Interviewer: The target is a Streptosporangiales protein containing a mycothiol-dependent maleylpyruvate isomerase metal-binding domain: MTIDIREAYRRTLDDFGALVHRIRPEQWENKTPCVDWDVRALVNHVVGENRWAPELLAGRNVADLGDALDGDLLGDDPLKAFDTSAVAAAQAAGDERSLTCVVHLSFGDVRGEEYITELFADALIHTWDLARAIGADERLDPELVEACAAWFARAEEGYRQAGVIGEQQPVASGTDSQTRLLASWGRRS

The starting binder is a nanobody: QVQLVESGGGLVQAGGSLRLSCAASGISTSNYRIAWYRQDPGKQRALVARISPGGSTYYDDSVKGRFTISRDNAKNTVHLQMNSLKPEDTAVYYCNARGHGTFGHYWGQGTQVTVSS

Predicted complex (target, then binder):
């Protein structure tokens, strides 16, 4: 099943956002599957990626922005910070020219389509991380899981050789698609 | 293959100095946020110092004024100069590199710093 990567990214941000809006005040300090991040830090990371997306899709270099988007991006209203950044990111990715533009990433230049696909995959895996951390339903949208798995099956070797992703977790034969995908990204579900 | 290799740790008396180095291969440190973390037994890693691609630095309050992070682009290496060391600075120190706009953060294997009274 083939889905427009820009739609997959937007839907994934919507799914993550729905979880963000369910975070109870006491849960912001909950640990997540990401060893370095509690819930607040995880959400701040996704907001950071959302804020970077319009800049990088516009052709800016990482060095050009320096540390402008480092630190706390959530401020006093984390929900608004997420919602605003997600709209901007989805709009930037939705521009037709964004698929073919040159994006200057830390490890080299890629086409915008590849960058948007990486953003989609990152947000999808982090949707599961957030769901786990707040005790929400951990089932990801199966169409998005399939899209990510299909892309990753083609890309996995290159990313592992470049050291971009961690070691795959072992899984039993016949394991469902979501568990296999999460294991490929170093998650034990 | 990306590798971060820490060096320069060891045993030093209180008041002394050490210079930690993080040598990178497979990435250019000028394009990454490079940080030093420390880990005390039974605790999570804590940020000590960070240098951004643009050269901005951050220091934890406990080390501000004593530690200096710097990048040597010619050698693709980031350093942590640790002056006026105290016994509470004793920990394993890890180099971390994090890119913008994609996956990928990398950790070194760590280097032990031990400060004796």

Where do they meet?

Designer: CDR1 lies against target S106, and CDR2 against target V62, D67 and D70. CDR3 reaches a region mixing the target's aromatic W52, W151, Y159 and W185 with its acidic E49, E118 and D122. Numbering is sequential along each chain, not by an antibody scheme. All structures and outcomes here are predictions, untested by experiment.

Interviewer: Binder H100 hydrogen-bonds to target W52 and S106 and rests against W52 and V62. Before I order H100W, does it hurt binding?

Designer: Yes, predicted binding suffers. The mutant has no reliable placement, perhaps because tryptophan is too bulky here.

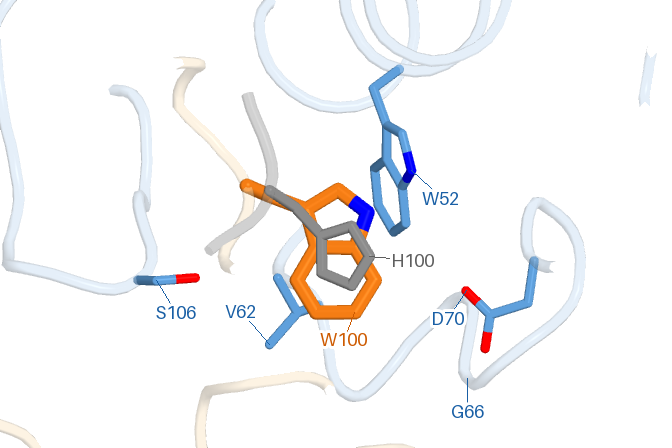
H100W near target W52, V62 and S106, with the old side chain gray, the new one orange and target residues blue. Throughout, dashed lines are the polar contacts of just the one model drawn; the description keeps to bonds found in a majority of the models.

Interviewer: Binder G99 grazes target S106, while F103 nestles among target residues including E118, W151, Y159 and W185. Does G99Y/F103Y improve binding, or is it a liability?

Designer: It's a predicted liability. No convincing complex emerges. Either enlargement could crowd the interface.

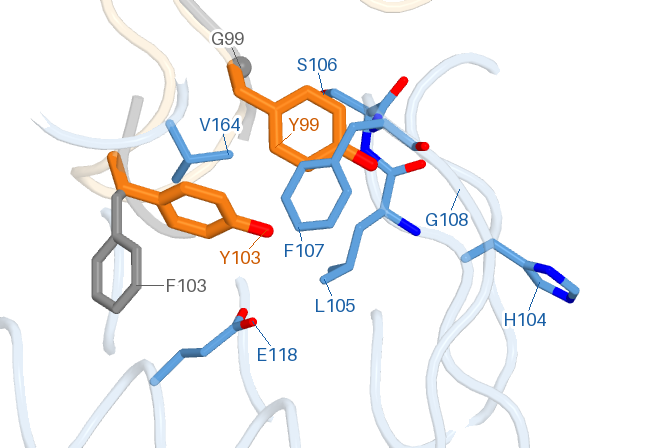
G99Y/F103Y laid onto the earlier pose, near target S106, F107 and E118.

Interviewer: Binder P53 leans on target V62. What would you expect P53S to do to binding?

Designer: Probably nothing, so the starting design stays. Serine only brushes target V62 and G66, suggesting that proline's contact contributes little.

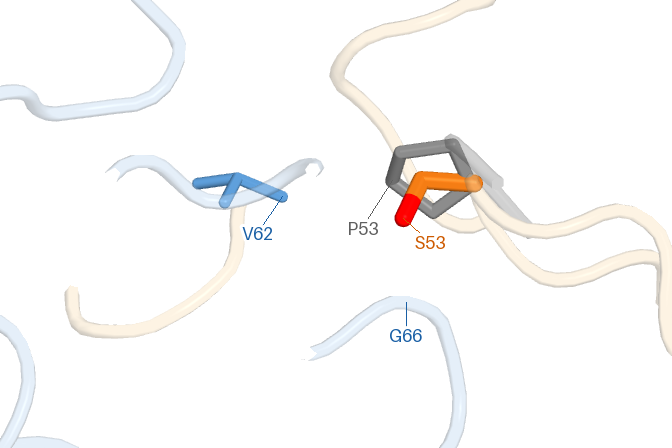
P53S beside target V62 and G66.

Interviewer: Binder N31 contacts target S106, including through a backbone hydrogen bond, and P53 still meets V62. Is N31L/P53I likely to gain or lose affinity?

Designer: It's predicted to gain, and becomes the incumbent. L31 keeps the bond and reaches target V62, while I53 skims V62, G66 and D67. Binder S52 and G54 gain hydrogen bonds to D67, though S56 loses its packing there. Hydrophobic contact or a resettled CDR2 may help, but neither mutation can take sole credit.

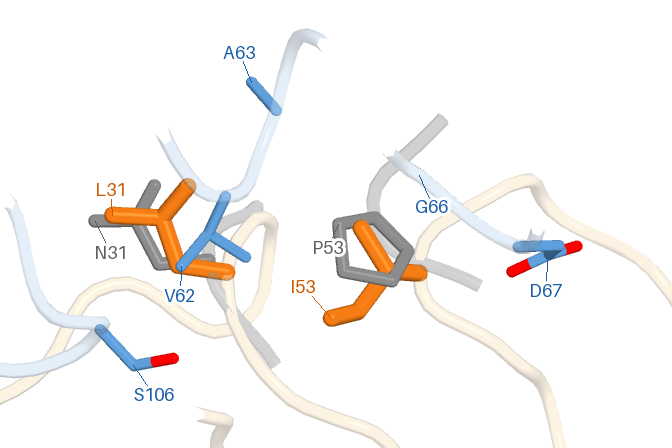
N31L/P53I with target V62, D67 and S106.

Interviewer: Binder H100 retains its contacts, and G101 now grazes target E49 and E118. True or false: H100N/G101L would outperform the incumbent.

Designer: False, it's expected to underperform. Its position on the target is uncertain. Asparagine may be too short, or leucine may not fit where glycine does.

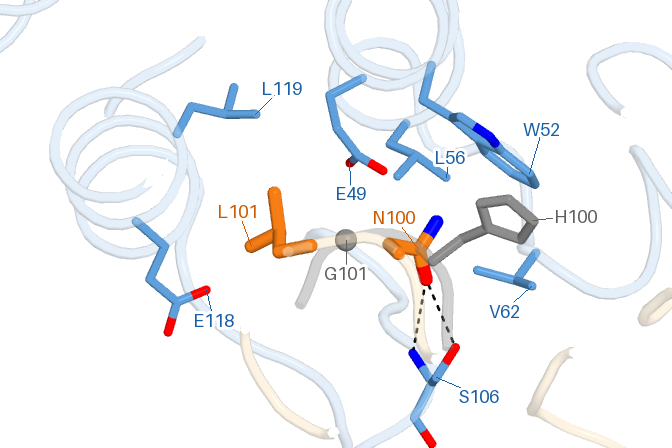
H100N/G101L near target E49, W52 and E118.

Interviewer: Binder L31 touches target V62 and S106. Is binding gained or reduced with L31H?

Designer: Reduced, in the prediction, with no dependable docking. A rigid, polar ring may suit the surface beside V62 less well than leucine.

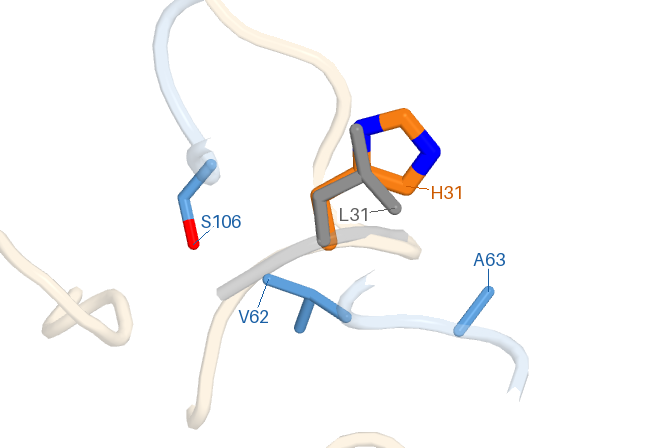
L31H beside target V62, A63 and S106.

Interviewer: Back to binder H100, against target W52, V62 and S106. Before I order H100Q, does it hurt binding?

Designer: No, it helps predicted binding greatly and is carried forward. Glutamine keeps those partners, adding a hydrogen bond to target E49 and a backbone-to-backbone bond with S106. Binder I53 also settles against V62. The flexible amide, both donor and acceptor, seems to have the reach to bridge E49 and W52.

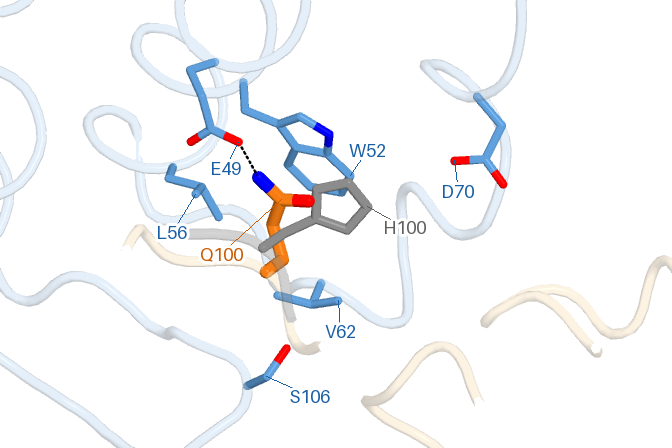
H100Q with target E49, W52, V62 and S106.

Interviewer: Binder G54 bonds to target D67 through its backbone, and G55 brushes the same residue. Is G54S/G55L an improvement or a liability?

Designer: A serious liability, as modelled. S54 still bonds to D67, while L55 finds no lasting partner. Those contacts hardly explain so large a drop; the turn may need glycine's backbone freedom.

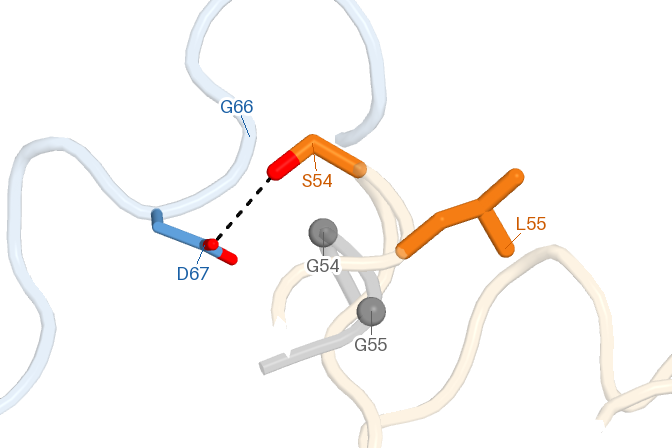
G54S/G55L beside target G66 and D67.

Interviewer: Binder F103 now sits against target E118, W151 and W185. What should F103E do to binding strength?

Designer: I'd expect it to weaken. Glutamate contacts target H45 and lies near the negative E49 and D122. Repulsion and lost aromatic packing probably outweigh a hydrogen bond gained between binder R98 and H45.

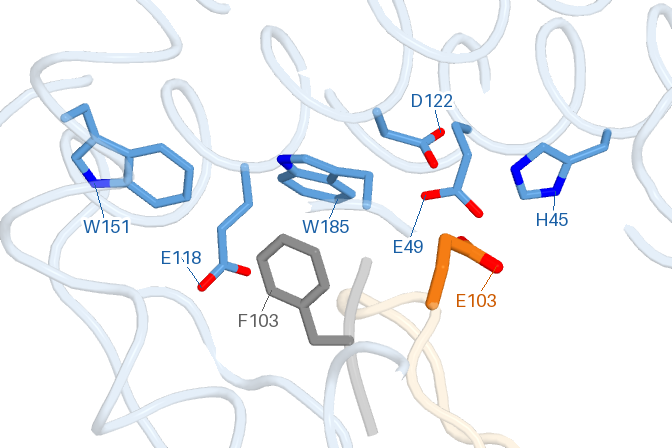
F103E among target H45, E49, D122, W151 and W185.

Interviewer: Binder G99 makes only glancing contact with target S106. Is G99S likely to gain or lose affinity?

Designer: It's predicted to lose a great deal. Serine also just grazes S106. Binder Y32 gains a bond to S106 and F103 meets target F107, but binder Q100 loses its bonds to E49 and W52 and its contact with V62. Even a small side chain here apparently displaces its neighbour.

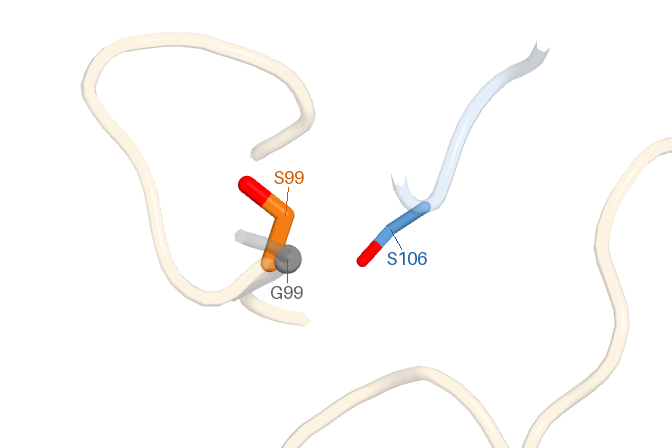
G99S next to target S106.

Interviewer: Take binder F103 again, against target E118, W151 and W185. True or false: F103L would bind better than the incumbent.

Designer: False, it's computed to fall far short. Leucine touches target E118, Y159, V164 and W185 but misses W151. Hydrophobicity alone seems insufficient where a flat ring can meet both tryptophans.

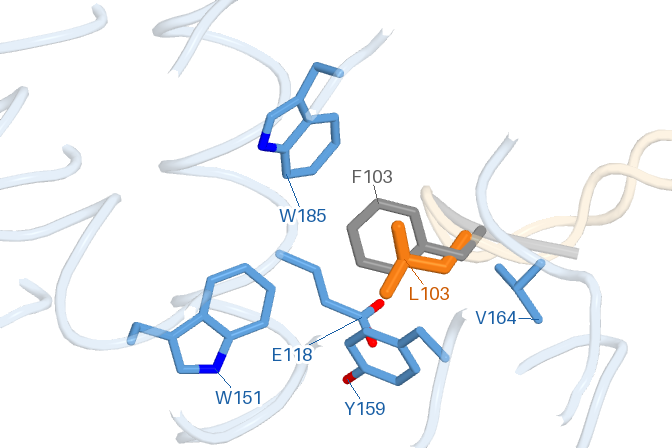
F103L among target W151, Y159, V164 and W185.

Interviewer: Binder S56 hydrogen-bonds to target D67, and F103 occupies that same pocket. Is binding gained or reduced with S56N/F103Y?

Designer: Predicted binding is sharply reduced, and no trustworthy arrangement appears. Both mutants containing F103Y fare poorly, so the pocket may not accommodate the hydroxyl, but neither isolates that mutation.

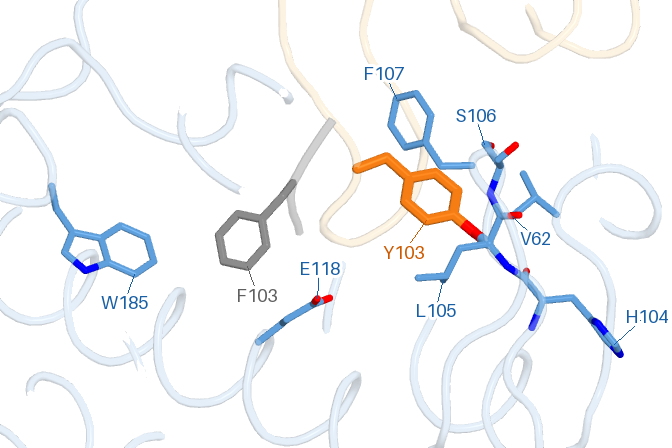
F103Y, from S56N/F103Y, with target F107, E118 and W185.

Interviewer: Binder Q100 bonds to target E49, W52 and S106 and touches V62. Before I order Q100L, does it hurt binding?

Designer: Yes, modelled binding suffers badly, with no well-defined complex. Leucine is similar in size but cannot form side-chain hydrogen bonds, which suggests those bonds matter.

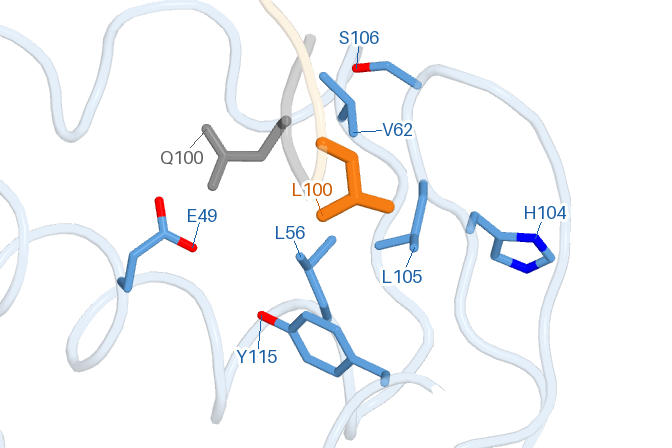
Q100L laid onto the earlier pose, near target E49, V62 and S106.

Interviewer: Binder S52 hydrogen-bonds to target D67, and T102 scarcely reaches target E118. Does S52G/T102R improve binding, or is it a liability?

Designer: It improves predicted binding and becomes the incumbent. R102 forms salt bridges with target E114 and E118, bonds to E118 through its backbone, and lies against target F107 and Y159. G52 gives up its bond, but the backbones of binder I53 and G55 gain bonds to D67. A long, positive side chain plausibly suits this acidic, aromatic patch, though the CDR2 change may contribute too.

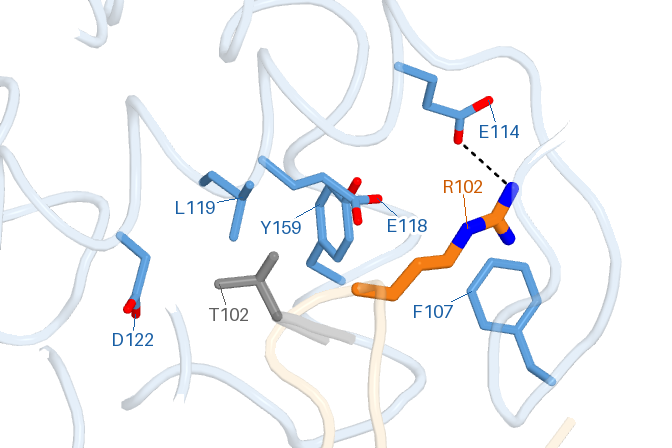
T102R, from S52G/T102R, with target F107, E114, E118 and Y159.

Interviewer: Binder G54 and G55 now both make backbone bonds to target D67. What do you expect G54K/G55F to do to binding?

Designer: I expect it to weaken severely. The mutant cannot be placed with confidence. Again, replacing the glycines may distort the turn around D67.

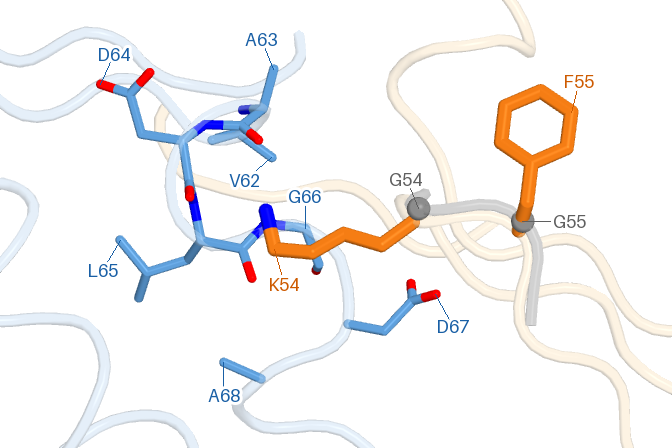
G54K/G55F laid onto the earlier pose, near target V62, G66 and D67.

Interviewer: Which design comes out best?

Designer: The one carrying N31L/S52G/P53I/H100Q/T102R, with a confidently modelled interface and far better predicted binding than the start. Its sequence is: QVQLVESGGGLVQAGGSLRLSCAASGISTSLYRIAWYRQDPGKQRALVARIGIGGSTYYDDSVKGRFTISRDNAKNTVHLQMNSLKPEDTAVYYCNARGQGRFGHYWGQGTQVTVSS

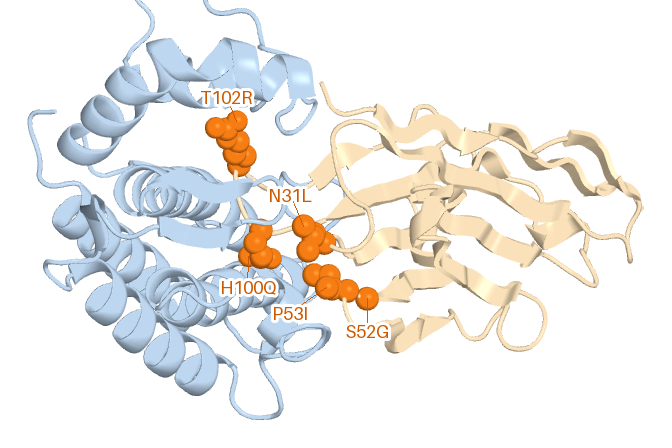
The final complex, with the target pale blue, the binder pale orange and side chains differing from the start as orange spheres.

Interviewer: What does this target want from a binder?

Designer: The predictions favor an interface carried by CDR3: glutamine at 100 to bridge target E49 and W52, arginine at 102 to pair with target E114 and E118, and phenylalanine at 103 against target W151 and W185. Around these, they favor leucine at 31 beside target S106, isoleucine at 53 against target V62, and a glycine-rich CDR2 offering its backbone to target D67. The gains at 31, 52, 53 and 102 come from paired mutations, so their individual shares are uncertain.

They disfavor replacing binder G99, or G54 and G55 together. They also argue against histidine at 31, tryptophan or leucine at 100, and glutamate, leucine or possibly tyrosine at 103.